The target is an EexN family lipoprotein from Enterobacterales. Its site is a helical surface where hydrophobic side chains lie among charged and polar ones, and the binder is a nanobody of 112 residues. All structures and outcomes here come from model predictions, and none has been measured experimentally.

Target sequence: MKNYIVLIATFFLSACDSSYSVSDFTGNHELMGKWIIKCQKVTNPSDTIIENCQNLQKAQMQEIDKETDDIIKNMGKKRY

Starting nanobody: EVQLVESGGGLVQAGGSLRLSCVASGITLSKLGAAWYRQPPGNERDWVATIAYEVTDYADSVKGRFTVSRDNAKNTLYLQMNSLEPEDTATYYCWDLRYNIWGQGTLVTVSS

Backbone model:
């Protein structure tokens, strides 16, 4: 009846990087930080790494846009 | 005006320690990424350390000796350098990922 798949989900399969979407990165700063560093260092990246770095960049742009909007909103406030 | 200003460099004996600071003005240092690089005399600029959000990474030559950190309240990036060696002699630069800008550098000289 019961079989649990032993998650020998091994990070030792380094030839096969996990795929991450924009939504996987969004709000996950540990994952974003890890991939920010990886994307800066990688040479001759696989297709999966290329796509992950592109999706990371999109998630970064969303966070930058939000930070910029918050800054502009606060700069525009008058002081009385 | 946007700039990064490094400080804390100087002359130090081998085995000594220094803490470098990089203060940002005109921008807020982003959590997205900031880094330290160094340029030894007569050589190319080499990567030293990166901090992105709370994740850090180091060049093999400095692992265990150097620590990068950030104080968001002071808008400052730090590099703590311990167990300094003459080979660490270089001009040290900070770099910001979001704005792709560099500081003017601070010279570190390590004498034997």
């Amino acid at each position: 009846m019961k079989n649990y798949i032993v998650l020998i989900a091994t990070f030792f399969l380094s030839a096969c990087d996990s795929s991450y979407s924009v939504s996987d990165f969004t709000g996950n700063h540990e994952l974003m930080g890890k991939w920010i560093i990886k994307c800066q260092k990688v040479t001759n990246p696989s297709d999966t790494i290329i796509e992950n770095c592109q999706n990371l960049q999109k998630a970064q742009m969303q966070e930058i846009d939000k930070e910029t909007d918050d800054i502009i909103k606060n700069m525009g406030k008058k002081r009385y | 005006e946007v700039q990064l200003v490094e400080s804390g460099g100087g002359l130090v004996q081998a085995g000594g320690s220094l803490r470098l600071s990089c203060v940002a003005s005109g921008i807020t240092l982003s959590k997205l990424g900031a880094a330290w690089y160094r340029q030894p005399p007569g050589n190319e600029r080499d990567w030293v350390a990166t901090i992105a959000y709370e994740v850090t990474d180091y060049a093999d030559s400095v692992k265990g000796r150097f620590t990068v950190s950030r104080d968001n309240a002071k808008n400052t990036l730090y590099l703590q350098m311990n167990s300094l060696e003459p080979e660490d002699t270089a001009t040290y630069y900070c770099w910001d990922l979001r704005y792709n800008i560099w500081g003017q550098g601070t010279l570190v000289t390590v004498s034997s």

Numbering is sequential along each chain and follows no antibody scheme. At the start, the nanobody's CDR2 supplies most of the interface. Its T50, A52 and V55 together cover target G33, K34, I36 and I37, while its Y53 rests against target H29, M32 and I36 and hydrogen-bonds to E63. Binder D57 lies against target I37 and forms a salt bridge with K41, which the nanobody's framework W47 also touches. Binder L32 in CDR1 and R98 in CDR3 both meet target I64. This design is the current lead until a mutant improves on it.

The first mutant, T50→V/D57→L, is predicted to impair binding severely. Both CDR2 positions originally touch target I37, which might seem to suit more hydrophobic side chains, but leucine cannot keep the salt bridge to target K41. That loss is a plausible cause, although the mutant has no reliable modelled placement in which to check it.

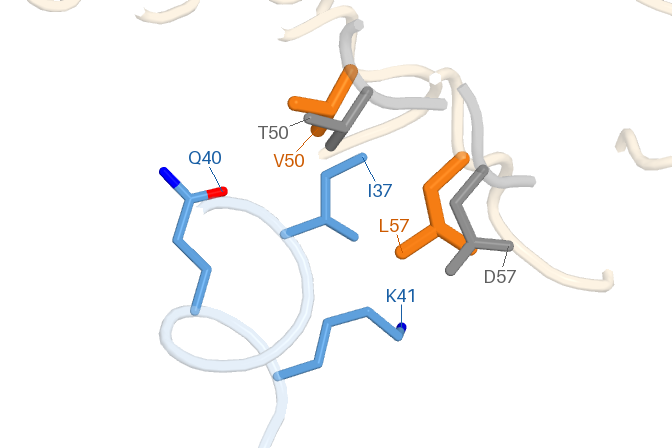
T50→V/D57→L beside target I37, Q40 and K41, with old side chains in gray, new ones in orange and target residues in blue. Each close-up shows one of several predicted models, with close polar atoms joined by dashes; some don't hold up in repeat predictions, and the text doesn't count them.

With D57→L/R98→K, predicted binding is far weaker. Lysine preserves the positive charge of the CDR3 residue next to target I64, whereas leucine again removes the charge facing target K41. No dependable complex emerges, and suspicion falls mainly on the less conservative replacement at binder position 57.

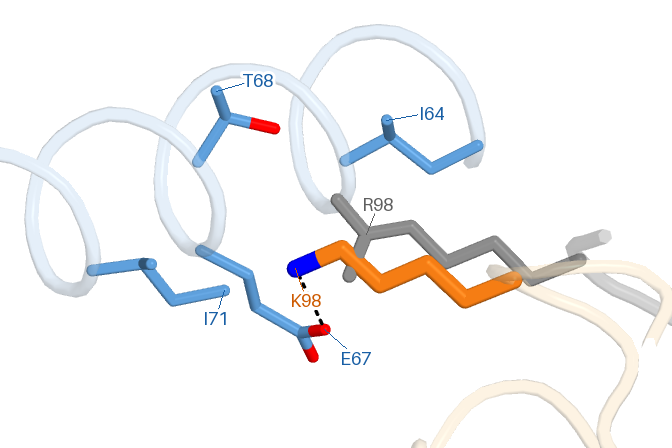
R98→K near target I64, E67, T68 and I71.

Y53→T/D57→Q is a much poorer predicted binder. Threonine is probably too short to cover target H29, M32 and I36 as the tyrosine ring does, and glutamine offers target K41 a polar group without a charge. The nanobody's position becomes uncertain, and either replacement could be responsible.

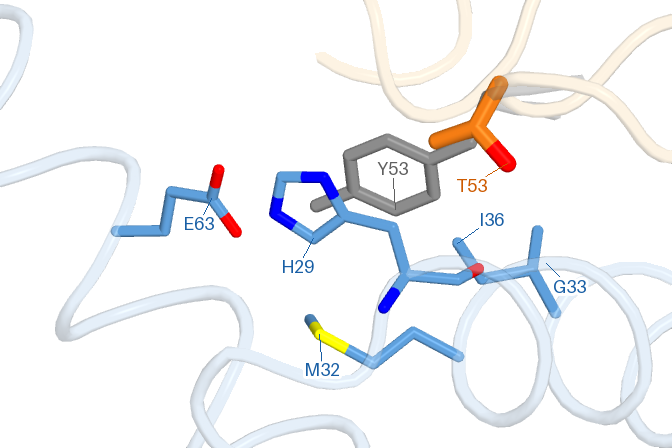
Y53→T laid onto the earlier design's pose, with target H29, M32, I36 and E63.

Predicted affinity falls sharply for Y53→E/R98→D. The replacements put one carboxylate where tyrosine bonded to target E63 and another where arginine lay against target I64. Repulsion from target E63 and E67 and lost hydrophobic contact are reasonable explanations, but the new contacts cannot be assigned with confidence.

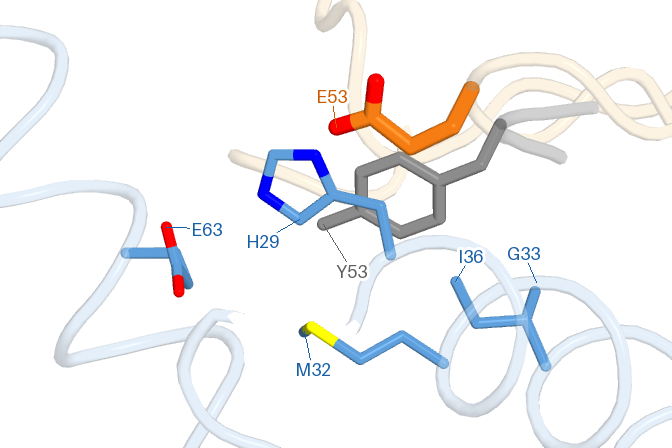
Y53→E among target H29, M32, G33, I36 and E63.

Y53→F/V55→N leaves predicted binding about the same. Phenylalanine keeps the ring against target H29, M32 and I36 and adds G33, while giving up the hydrogen bond to E63. Asparagine still touches target G33 and K34, but both it and binder T50 lose target I37. The tyrosine hydroxyl appears dispensable, though a gain at one position could mask a loss at the other. The starting design remains the current lead.

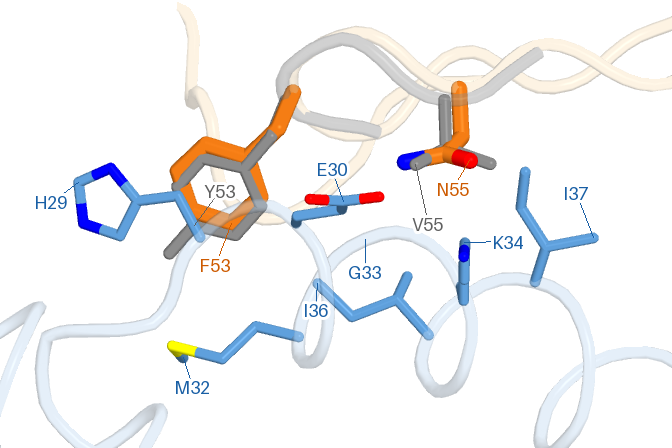
Y53→F/V55→N against target H29, M32, G33, K34, I36 and I37.

T28→R/R98→F is predicted to improve binding. In CDR3, phenylalanine extends the old contact with target I64 to Q60 and M61, a largely nonpolar patch that should suit a ring better than a charged group. Target Q40 also gains hydrogen bonds from binder T50 and framework Y37, and contact with binder L97. In CDR1, R28 only grazes target E67, where threonine had no steady contact, so F98 is the likelier contributor, though the two are not separated. Both replacements pass into the current lead.

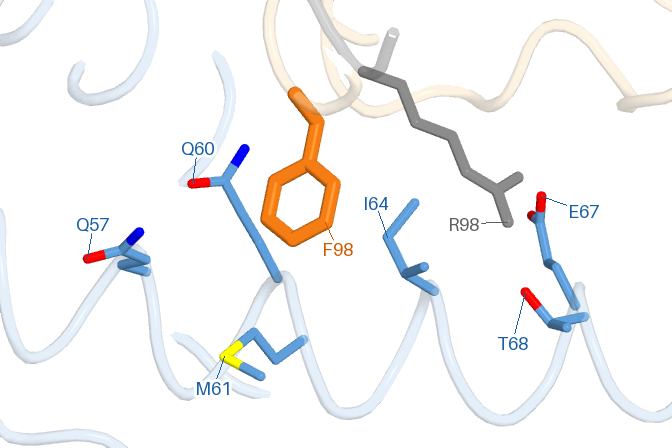
R98→F beside target Q57, Q60, M61 and I64.

The mutant L32→Y/Y53→R is expected to be a weaker binder. The new CDR1 tyrosine keeps target I64 but loses the leucine's contact with Q60. Binder R53 hydrogen-bonds to target H29 and forms a salt bridge with E63, yet no longer reaches I36. Even with another new salt bridge, from binder K31 to target E67, the polar gains apparently fail to repay the lost packing.

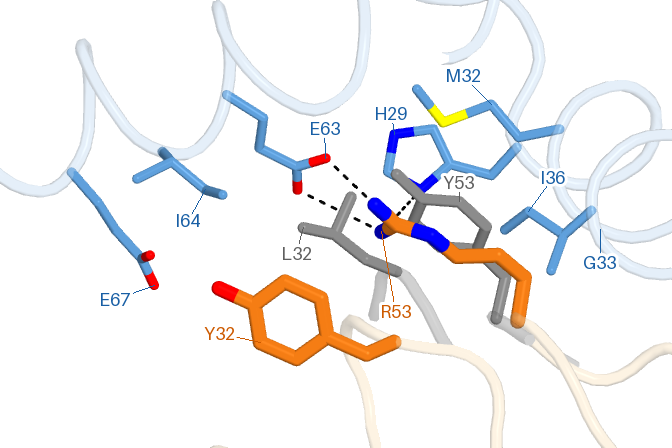
L32→Y/Y53→R with target H29, M32, I36, E63 and I64.

For D57→K/F98→L, predicted affinity falls steeply. Lysine puts a positive charge opposite target K41, probably turning attraction into repulsion, and leucine has less surface than phenylalanine to lay over target Q60, M61 and I64. With no trustworthy bound structure and a charge reversal alongside it, the leucine cannot be judged alone.

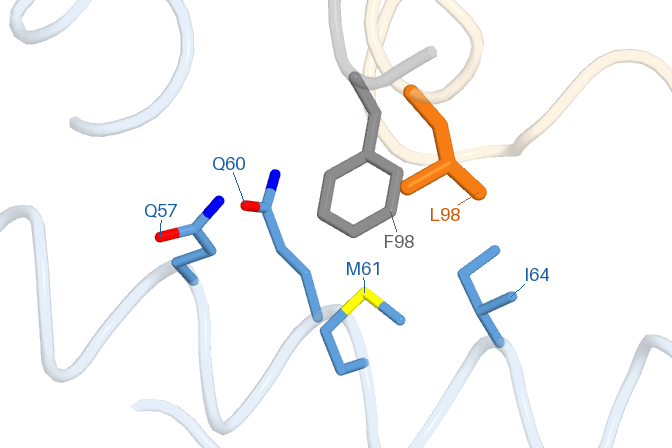
F98→L next to target Q57, Q60, M61 and I64.

V55→L/D57→N is expected to be a far weaker binder. Asparagine is close to aspartate in size and shape, so the result suggests that the charge facing target K41 matters. However, leucine may also crowd the place that valine occupies against target G33, K34 and I37, and the modelled complex is too uncertain to distinguish these effects.

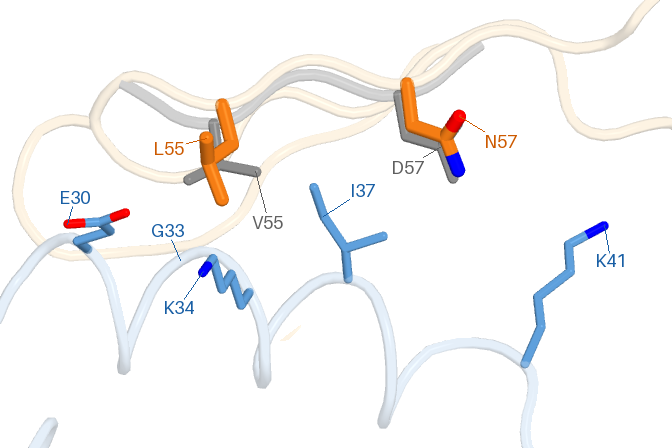
V55→L/D57→N along target G33, K34, I37 and K41.

Predicted binding is much weaker with R28→L/D57→F. The arginine has only a glancing contact with target E67 to lose, whereas the aspartate engages both target I37 and K41. The mutant finds no convincing placement, which suggests that a ring near the isoleucine does not substitute for the salt bridge.

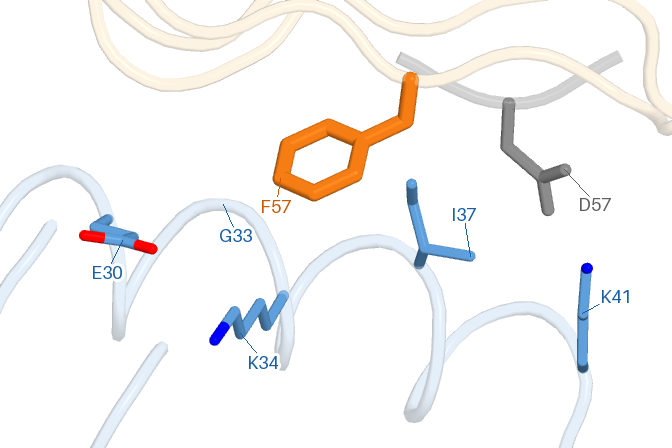
D57→F near target K34, I37 and K41.

A52→L/F98→Y is predicted to impair binding greatly. Binder A52 sits close against target G33 and I36, where leucine may simply not fit, and tyrosine brings a hydroxyl to the patch around target M61 and I64. Either could explain why the complex loses its definition even though binder D57 is intact.

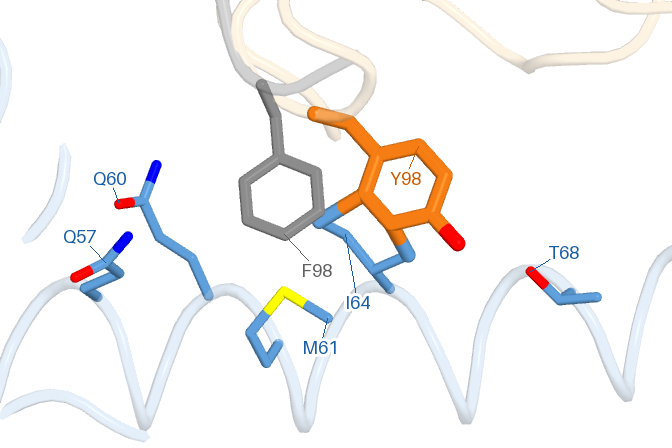
F98→Y beside target Q57, Q60, M61 and I64.

The pair T50→M/D57→P gives a far poorer predicted binder. Methionine removes the hydroxyl available to hydrogen-bond with target Q40 and adds bulk beside I37. Proline removes the partner of target K41 and may distort the nanobody's backbone. These are inferences from the current lead, since the mutant cannot be placed reliably.

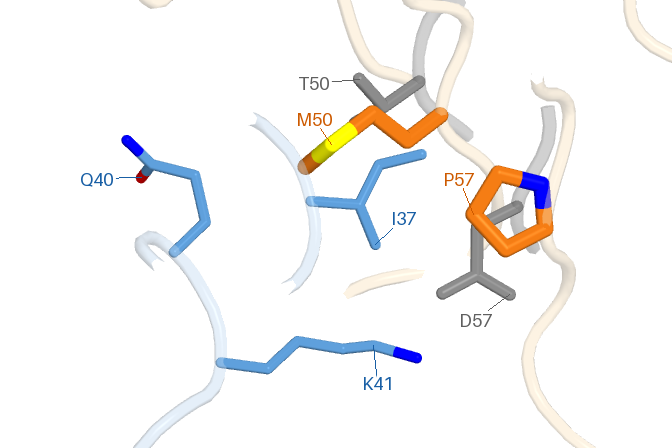
T50→M/D57→P facing target I37, Q40 and K41.

With S30→Y/Y53→F, predicted affinity rises. In CDR1, tyrosine brushes target H29, where serine made no steady contact. Phenylalanine retains target H29, M32 and I36 without the bond to E63, and binder K31 gains a backbone hydrogen bond to target Q60. Y53→F also appeared in the neutral mutant with V55→N, so the difference may come from adding Y30, keeping V55 or the intervening replacements. This mutant becomes the current lead.

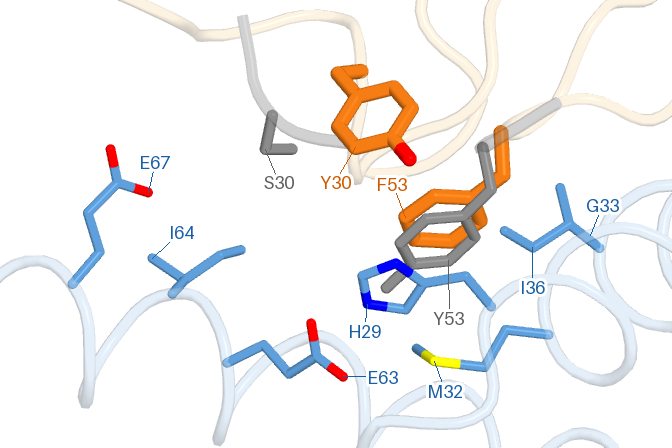
S30→Y/Y53→F around target H29, M32, I36 and E63.

R28→T/F53→K makes predicted binding far weaker. The restored threonine grazes target E67 much as arginine does. Lysine gains a salt bridge to target E63 but loses I36, repeating the pattern of arginine at this position. Elsewhere, binder K31 loses its bond to target Q60, binder T50 its packing against target Q40, and binder F98 its contact with target Q57. A ring that reaches target I36 seems more valuable than a charge pair.

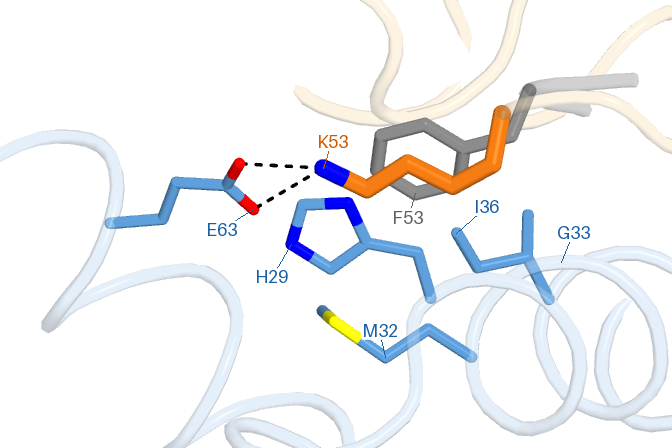
F53→K among target H29, M32, G33, I36 and E63.

The CDR1 mutant K31→F/L32→V is a better predicted binder. Phenylalanine gives up the lysine's salt bridge to target E67, but keeps the backbone bond to Q60 and lies across E63, I64 and E67. The smaller valine only skims target Q60 and I64, and binder Y30 settles more firmly against target H29. The ring may take over the leucine's role in covering target I64, with valine making room. Both replacements are carried into the current lead.

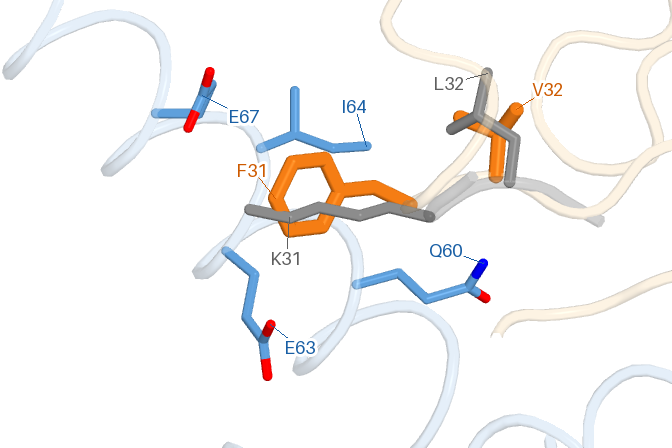
K31→F/L32→V against target Q60, E63, I64 and E67.

Predicted affinity falls with L97→Y/F98→Q in CDR3. Tyrosine extends the leucine's contact with target Q40 to I36 and C39. Glutamine hydrogen-bonds to target Q60 and still meets M61, but loses Q57 and I64. The lost aromatic packing seems to outweigh these gains and a new salt bridge from binder R28 to target E67, although the tyrosine may carry a cost of its own.

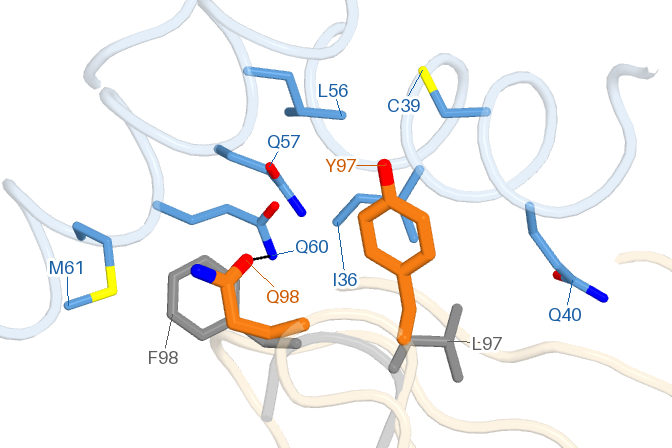
L97→Y/F98→Q with target I36, C39, Q40, Q57, Q60 and M61.

F53→S/D57→W is expected to be a much weaker binder. Serine offers little to target H29, M32 and I36, while tryptophan puts a bulky, uncharged ring where aspartate paired with target K41. Both CDR2 interactions are probably disrupted together, and no credible bound arrangement remains to inspect.

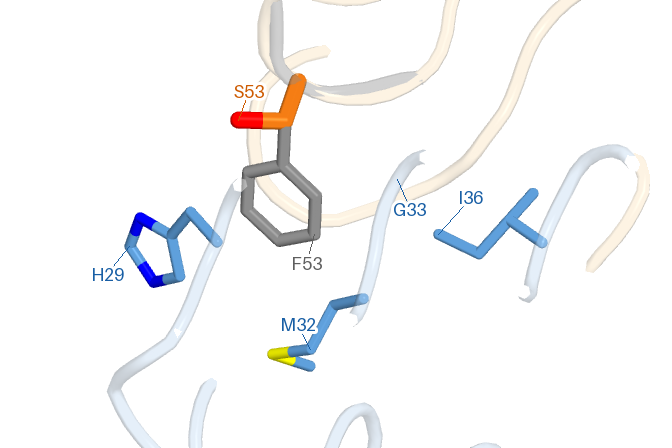
F53→S laid onto the earlier design's pose, with target H29, M32, G33 and I36.

Y30→S/F98→Q is predicted to impair binding heavily. Serine forfeits the tyrosine's packing and hydrogen bond with target H29 and merely brushes E67. Glutamine makes only faint contact with target Q60, M61 and I64. Binder R28 again gains a salt bridge to target E67, which apparently cannot make up for the removal of both rings.

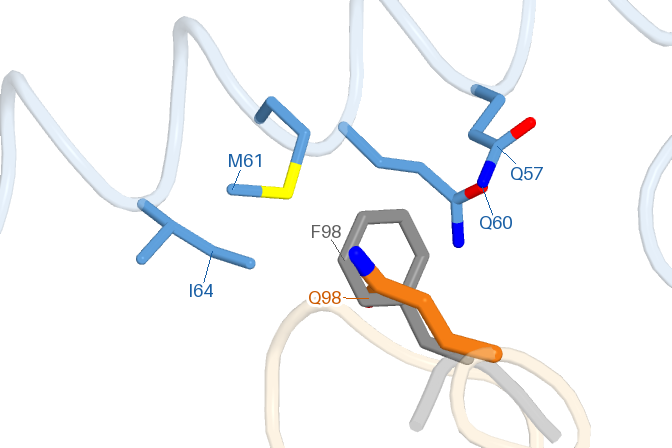
F98→Q near target Q57, Q60, M61 and I64.

The best design overall is therefore the lead established by K31→F/L32→V, which differs from the start by T28→R/S30→Y/K31→F/L32→V/Y53→F/R98→F. Its predicted binding is far stronger than that of the starting nanobody, and its interface is modelled with confidence.

Final nanobody: EVQLVESGGGLVQAGGSLRLSCVASGIRLYFVGAAWYRQPPGNERDWVATIAFEVTDYADSVKGRFTVSRDNAKNTLYLQMNSLEPEDTATYYCWDLFYNIWGQGTLVTVSS

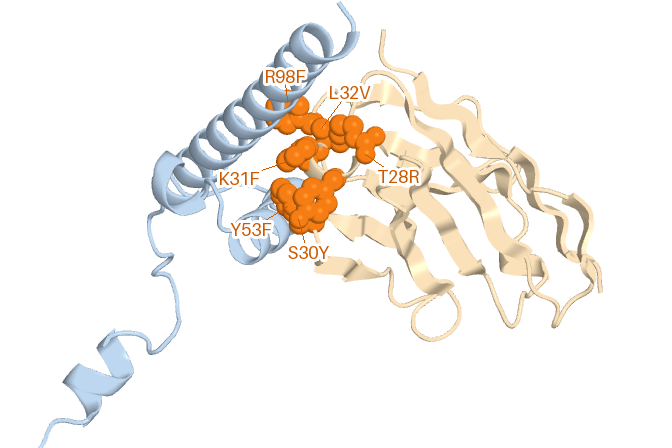
The whole final complex, with the target in pale blue, the nanobody in pale orange and side chains that differ from the start as orange spheres.

Against this target, the predictions favor aromatic rings over the helical surface, supported by specific polar contacts. Binder F53 covers target H29, M32 and I36, binder F98 covers target Q57, Q60, M61 and I64, and binder F31 spans target E63, I64 and E67. Binder Y30 adds packing and a hydrogen bond at target H29. Because the replacements come in pairs, each residue's individual share remains an inference.

The predictions also favor keeping binder D57 opposite target K41, since every mutant that replaces it is a far poorer predicted binder, whatever the accompanying replacement. Binder Y37 and T50 supply hydrogen bonds to target Q40. Compact side chains at binder positions 50, 52 and 55 appear to suit the close approach to target G33, I36 and I37, though that evidence is less direct.

The changes to avoid, as modelled, are removing the negative charge at binder position 57, putting charged or small polar residues at 53, replacing the phenylalanine at 98 and possibly enlarging 52. New salt bridges to target E63 or E67 do not rescue predicted binding in any mutant that gives up a ring at binder position 53 or 98.